User: The target is an aminoglycoside phosphotransferase from a Flavobacteriales bacterium. What site does my 63-residue minibinder face?

Target sequence: MNKPQTLRSLIDAWFRKQGFRQLRFKGPTERITTHHMDHTLVYKLHNRPDHDTFYKEATGGSLIVFEVSTQDGAVRYDGYCPLLLFGIWERKLSFKADAGKLAPYRKEGFEMEQQFLALLERHSSGQT

Starting binder: SDEEILRKIEALRVKVETDPAATIKELVEMANAIGPLVRETPDLEVARQFHNLKKKLMERAEQ

Co-folded model of the target and the binder:
């Protein structure tokens, strides 16, 4: 008799398949660097209590981030594309309302979130 | 409560769609206040509606 796939194992497998890494925090924040067209791009991510952080580099050196908790057998998450701490994006951000969360509006991040949310919704439906 | 979070999401979605004077910075700051609440709930409808809101913000920011 097969054991039911745990929700956490499903999520870990999905992130791995999509090429995400899990961030290990040594303090309240960590810096992630990417490179695009001879520029070093730096992002600062915050450690969120009871959540694990998954990240992936995307087009243009952008970063897709998911902060996920599987406590109590359910999923709590937020998905976003962070703004740059340093690099090309800080200059472009001065043209737009430069909130620390403008990055969640990137198409690649929204497409990944759509897939992740659909995965969760399918799992929830299969359990009822 | 999840109902209060959904009301906040709906109110902001309406503002994004109907208030041309609101700046992207203002709208994103309002969404950033909701994100921590969404991060802490397991209700997938809340997560779906917040995802839809972020999509509307992206569409407006690209105009």
């Amino acid at each position: 008799m097969n054991k039911p796939q745990t929700l956490r194992s499903l999520i870990d497998a999905w992130f791995r398949k999509q090429g995400f890494r899990q961030l290990r925090f040594k303090g309240p924040t960590e810096r992630i660097t990417t490179h695009h067209m001879d520029h070093t791009l730096v992002y600062k991510l915050h450690n969120r209590p009871d959540h694990d952080t998954f990240y992936k580099e995307a087009t243009g050196g952008s970063l897709i981030v998911f902060e996920v908790s599987t406590q109590d057998g359910a999923v709590r998450y937020d998905g976003y594309c962070p703004l740059l701490l340093f690099g090309i994006w800080e200059r472009k951000l001065s043209f737009k309302a430069d909130a620390g969360k403008l990055a969640p509006y990137r198409k690649e991040g929204f497409e990944m979130e759509q897939q992740f949310l659909a995965l969760l919704e399918r799992h929830s439906s299969g359990q009822t | 409560s999840d109902e209060e979070i959904l009301r906040k999401i709906e109110a902001l979605r309406v503002k994004v769609e109907t208030d041309p004077a609101a700046t992207i910075k203002e709208l994103v700051e309002m969404a950033n206040a909701i994100g921590p609440l969404v991060r802490e709930t397991p209700d997938l409808e809340v997560a779906r509606q917040f995802h839809n809101l972020k999509k509307k913000l992206m569409e407006r920011a690209e105009q």

Advisor: The site spans a target helix bearing Phe110, Glu113, Leu117 and Glu121, a strand carrying Arg76, Tyr77 and Asp78, and nearby loops. All structures and binding effects here are computed, with no experimental test. Each design is compared with the parent sequence, the best one so far.

User: Is binding lower or higher after changing binder Leu44 to Gln?

Advisor: Much lower, as predicted. Leu44, on the binder's third helix, rests against target Leu120 and Glu121. Gln keeps only Leu120, the binder shifts, and its Arg48 loses target Gln114 and Leu117. This patch probably prefers a hydrophobic side chain.

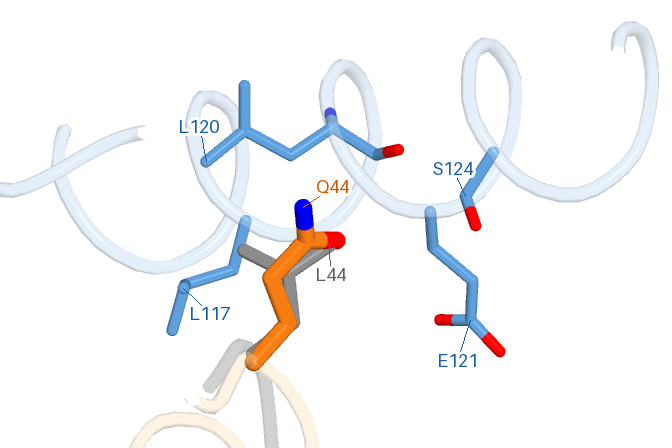
Leu44 to Gln, with the old side chain gray, the new one orange, and target Leu117, Leu120 and Glu121 blue. Only one of the repeated predictions is pictured each time, with dashes for its possible hydrogen bonds; some don't hold up in repeat predictions, and the text doesn't count them.

User: Imagine a design differing only by Leu57 to Trp. How would its affinity compare?

Advisor: Predicted affinity is lower. Neither residue at this third-helix position holds a steady contact with the target, so contacts don't explain the drop.

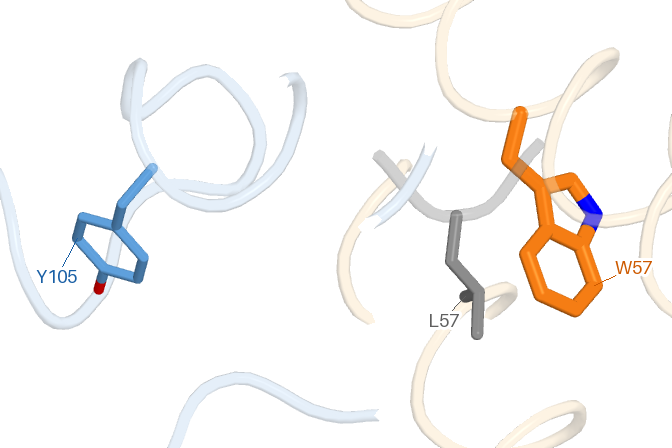
Leu57 to Trp, with target Tyr105.

User: Would Lys54 to Ile with Leu57 to Val be a gain or a loss?

Advisor: A large predicted loss. Lys54, on the third helix, forms salt bridges with target Asp78 and Glu113, hydrogen-bonds to the Gly79 backbone and lies against Phe110. Ile cannot supply those polar bonds, and the design has no reliable placement, though either replacement could contribute.

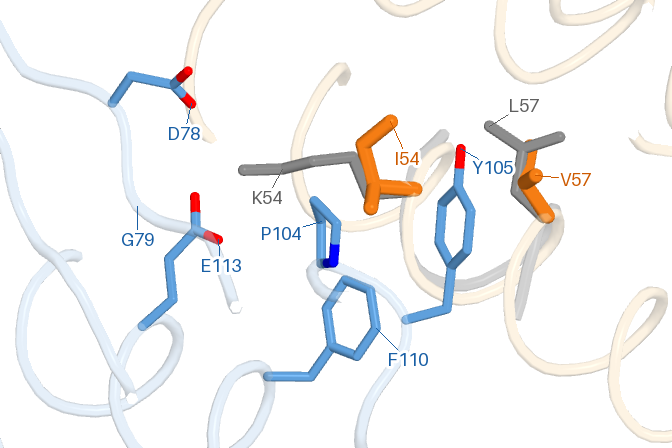
Lys54 to Ile and Leu57 to Val, overlaid on the parent pose, with target Asp78, Phe110 and Glu113.

User: Is binding preserved with Arg39 to Tyr and Leu44 to Lys?

Advisor: No, predicted binding falls sharply. Arg39, on the second helix, pairs with target Glu67 and touches target Arg48, His51 and Asp78. The design removes that positive charge and puts another by target Leu120. No convincing complex emerges, and the two effects can't be separated.

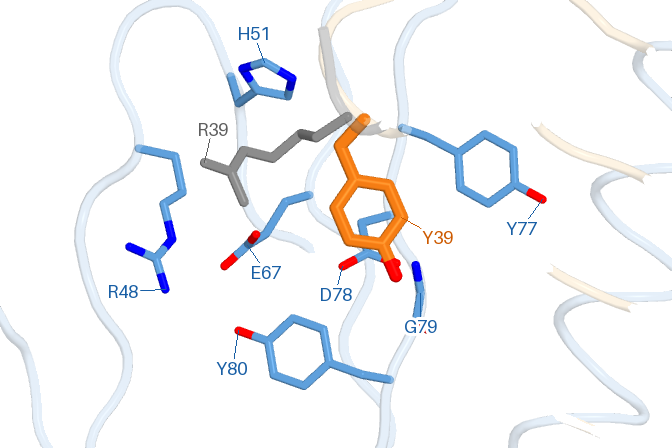
Arg39 to Tyr, overlaid on the parent pose, with target His51, Glu67 and Asp78.

User: Does Phe50 to Glu disrupt association?

Advisor: Yes, severely, in the model. Phe50, on the third helix, only grazes target Asp78, yet the design's placement becomes uncertain. Glu may repel Asp78 or unsettle the binder's own packing.

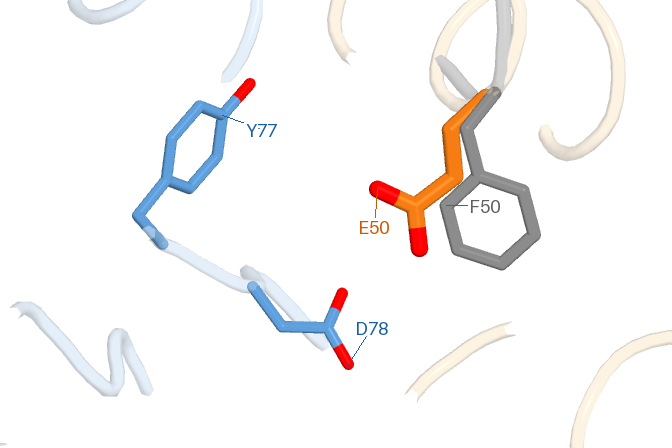
Phe50 to Glu, overlaid on the parent pose, with target Tyr77 and Asp78.

User: Is binding lower or higher after Pro42 to Trp and Leu57 to Ile?

Advisor: It is predicted to be far lower. Pro42, in the loop between the second and third helices, nestles against target Ala74 and Arg76. Bulky Trp may distort that turn, but with two replacements and no dependable pose, the cause stays open.

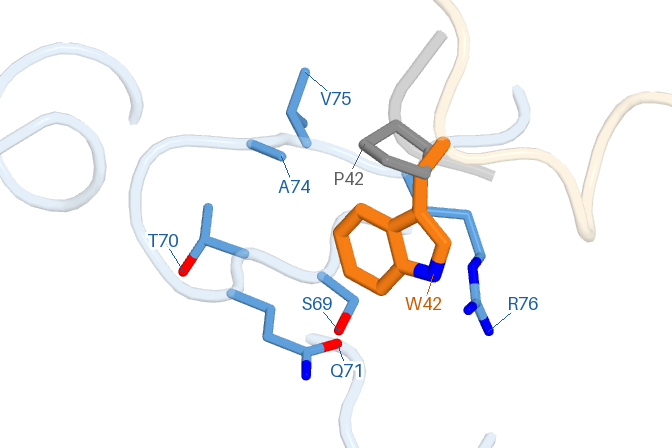
Pro42 to Trp, with target Ala74, Val75 and Arg76.

User: Imagine Lys54 to Ile alone. How does affinity compare?

Advisor: Computed affinity is much lower, again without a trustworthy pose. This replacement is enough by itself, probably because target Asp78 and Glu113 lose their positive partner.

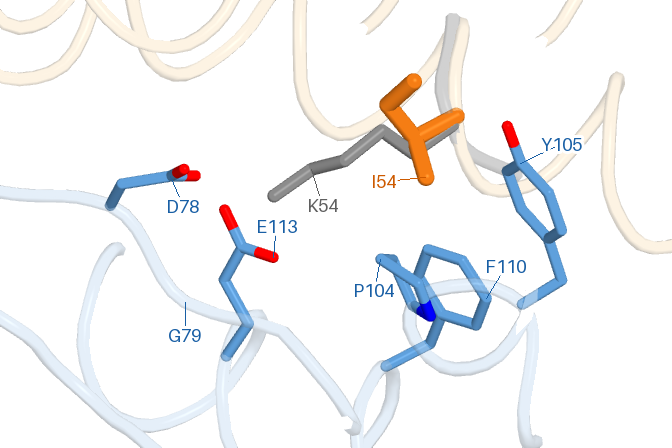
Lys54 to Ile, overlaid on the parent pose, with target Asp78, Gly79 and Glu113.

User: Would binder Arg48 to His be a gain or a loss?

Advisor: A predicted loss. From the third helix, Arg hydrogen-bonds to target Gln114, lies on Leu117 and forms a salt bridge with Glu121. The shorter, mostly neutral His just brushes the last two. The binder shifts, and new contacts with target Ala97 and Ala99 apparently don't compensate.

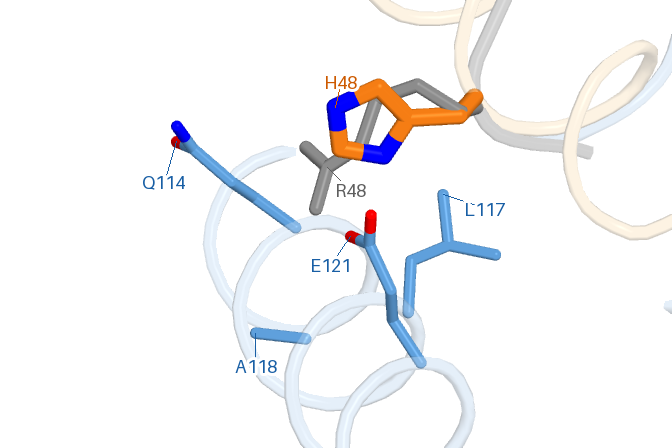
Arg48 to His, with target Gln114, Leu117 and Glu121.

User: Is binding preserved with Arg39 to Asp?

Advisor: No, modelled binding is greatly reduced, and no clear pose remains. Where Arg pairs with target Glu67, Asp would bring negative charge near both Glu67 and Asp78, which plausibly repel it.

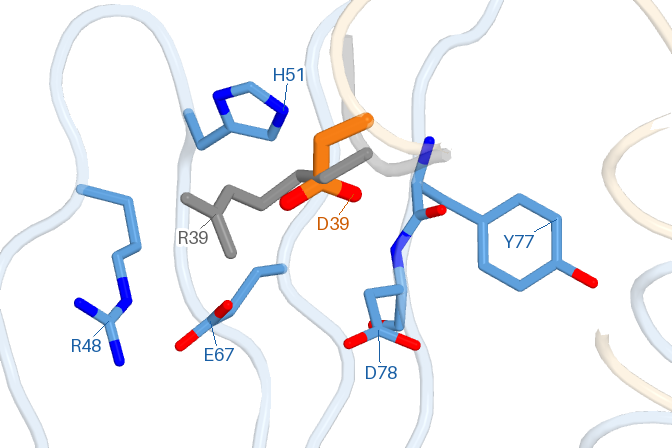
Arg39 to Asp, overlaid on the parent pose, with target Arg48, Glu67 and Asp78.

User: Does Thr41 to Tyr disrupt association?

Advisor: Yes, a major disruption is predicted. This loop Thr lightly touches target Val75 and Arg76. Tyr finds no lasting contact, the binder moves, and its Ala47 leaves target Tyr77. The loop may lack room for a large ring.

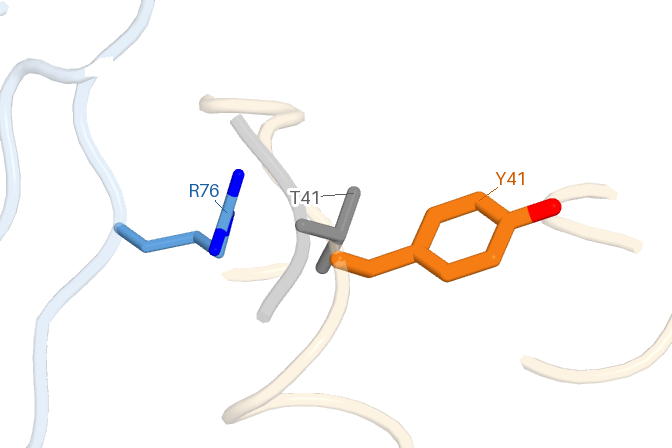
Thr41 to Tyr, with target Arg76.

User: Is binding lower or higher after binder Glu40 to Trp and Arg48 to Asn?

Advisor: Far lower, by prediction, with no reliable placement. Glu40, ending the second helix, has a backbone hydrogen bond to target Arg76. Trp might crowd that spot, and Asn cannot keep the salt bridge to target Glu121, but neither effect is isolated.

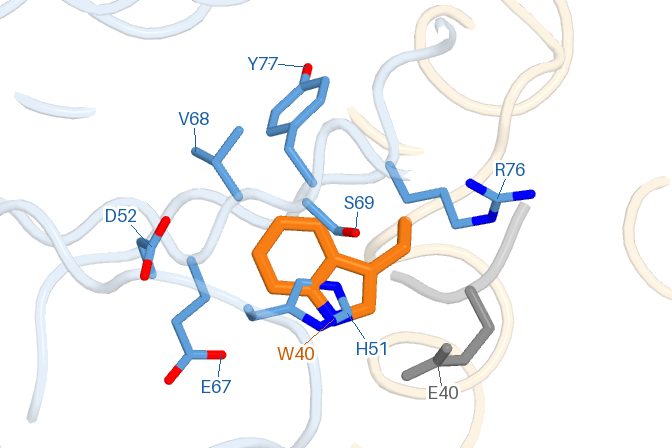
Glu40 to Trp, overlaid on the parent pose, with target His51, Glu67 and Arg76.

User: Suppose the only replacement is binder Arg48 to Gly. How does affinity compare?

Advisor: Expected affinity is lower. Gly loses target Gln114 and Glu121 and scarcely reaches Leu117, while the binder shifts toward Ala97 and Ala99, as it does with His. Both results suggest that Arg's reach and charge matter.

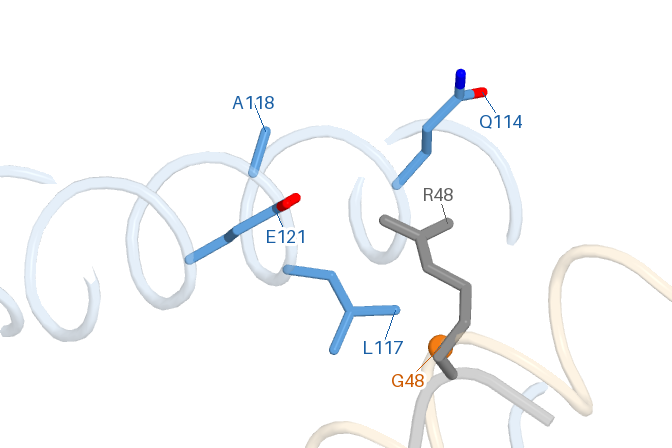
Arg48 to Gly, with target Gln114, Leu117 and Glu121.

User: Would Ala47 to Lys be a gain or a loss?

Advisor: A predicted gain. Ala47, on the third helix, sits against target Tyr77. Lys keeps that contact and adds a hydrogen bond to the Tyr77 backbone, probably securing the binder to the strand. This design becomes the parent sequence.

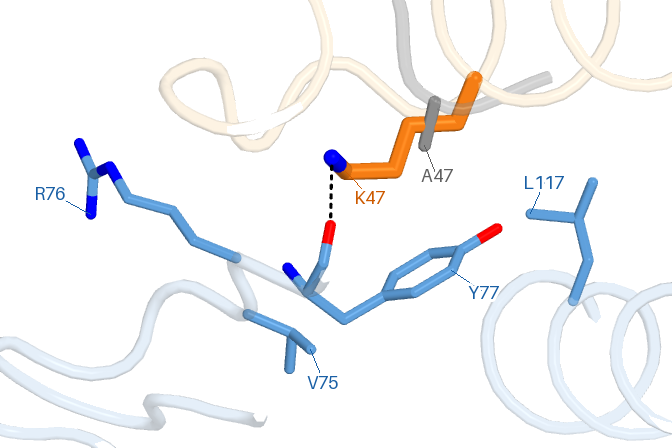
Ala47 to Lys, with target Val75, Arg76 and Tyr77.

User: Is binding preserved with Pro36 to Glu and Ala61 to Glu?

Advisor: Preserved and improved, in the prediction. These positions, on the second and third helices, make no steady target contact before or after, and binder Met58 loses target Arg106. Contacts therefore don't explain the gain, and neither replacement can be credited alone. Both join Lys47 in the parent sequence.

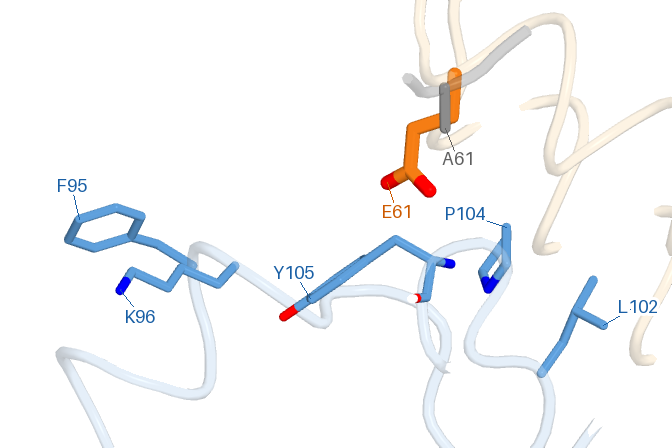
Ala61 to Glu, with target Lys96, Leu102 and Tyr105.

User: Do Val28 to Thr and Glu45 to Lys disrupt association?

Advisor: No, predicted association is about the same. On the second helix, Thr trades Val's contact with target Leu102 for Ala97 and Asp98, perhaps an even exchange. Position 45, on the third helix, has no stable target partner either way. Neither replacement is kept.

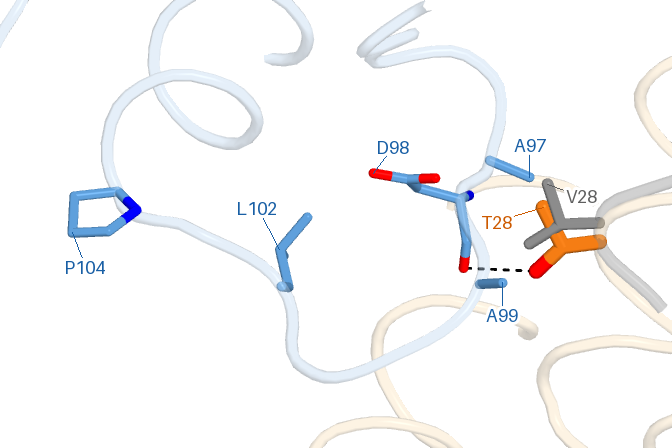
Val28 to Thr, with target Ala97, Asp98 and Leu102.

User: Is binding lower or higher after Glu29 to Lys?

Advisor: Neither; computed binding is essentially unchanged. This second-helix position doesn't steadily engage the target with either residue, which may be why it tolerates the charge reversal. The parent sequence keeps Glu.

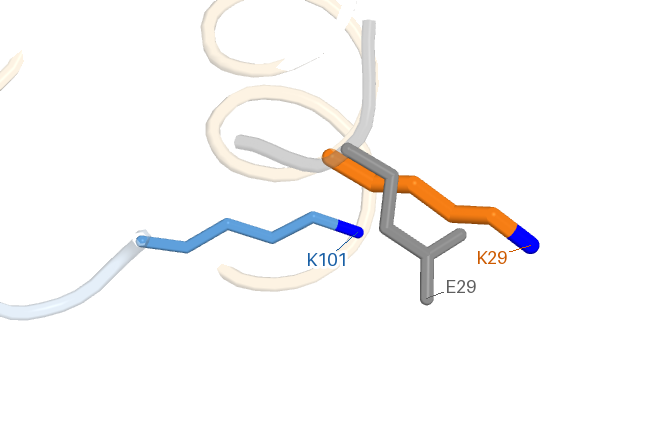
Glu29 to Lys, with target Lys101.

User: Imagine the parent sequence with Pro42 to Arg and Lys47 to Arg. How does affinity compare?

Advisor: Predicted affinity is lower. Arg42 keeps Pro's contacts and adds a salt bridge with target Asp72, but sits near the like-charged target Arg76. Arg47 retains the bond to the target's Tyr77 backbone and also touches Arg76. The binder shifts, and its Glu40 swaps a backbone hydrogen bond to Arg76 for a salt bridge. Crowded positive charge or a looser loop may be responsible, and neither replacement is kept.

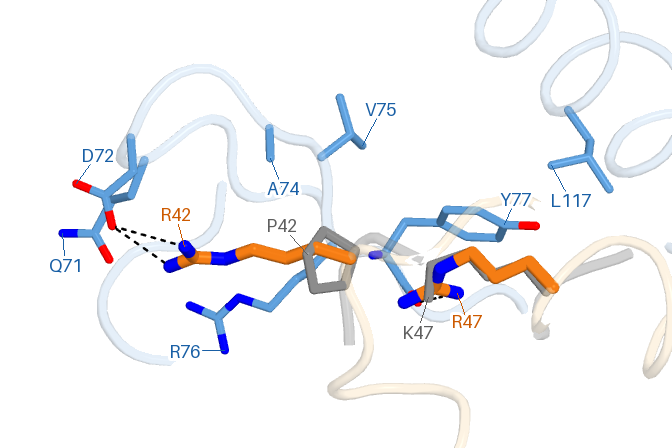
Pro42 to Arg and Lys47 to Arg, with target Asp72, Arg76 and Tyr77.

User: Which design is best overall?

Advisor: The one carrying Pro36 to Glu, Ala47 to Lys and Ala61 to Glu. It has a confidently modelled interface and is predicted to bind far better than the start.

Final binder: SDEEILRKIEALRVKVETDPAATIKELVEMANAIGELVRETPDLEVKRQFHNLKKKLMEREEQ

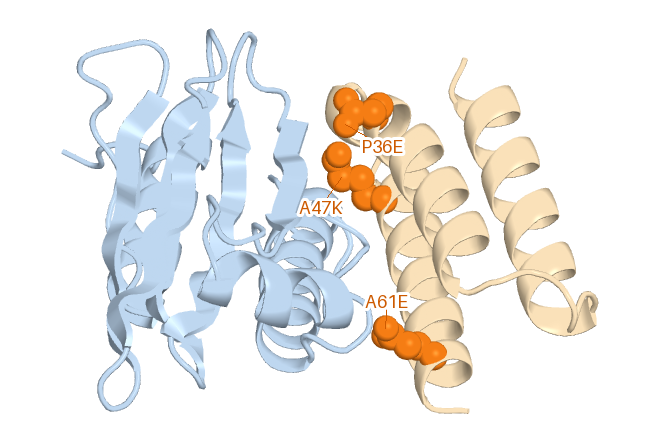
The final complex, with the target pale blue, the binder pale orange, and binder Glu36, Lys47 and Glu61 as orange spheres.

User: What does this target want from a binder?

Advisor: The predictions favor long, positive side chains facing its acidic residues. In the final design, binder Arg39 pairs with target Asp78, binder Arg48 with Glu121, and binder Lys54 with Glu113. They also favor Lys47 reaching the target's Tyr77 backbone, hydrophobic Leu44 against target Leu120, and the binder's Glu36 and Glu61 together, for unclear reasons. Binder His51, Lys55 and Met58 cover target Phe110, though no replacement tests them.

The predictions argue against acidic residues at binder positions 39 and 50, shorter uncharged ones at 48 and 54, and bulky rings at 41 and 57. They also lean toward keeping Pro42, although it is only ever replaced alongside another residue.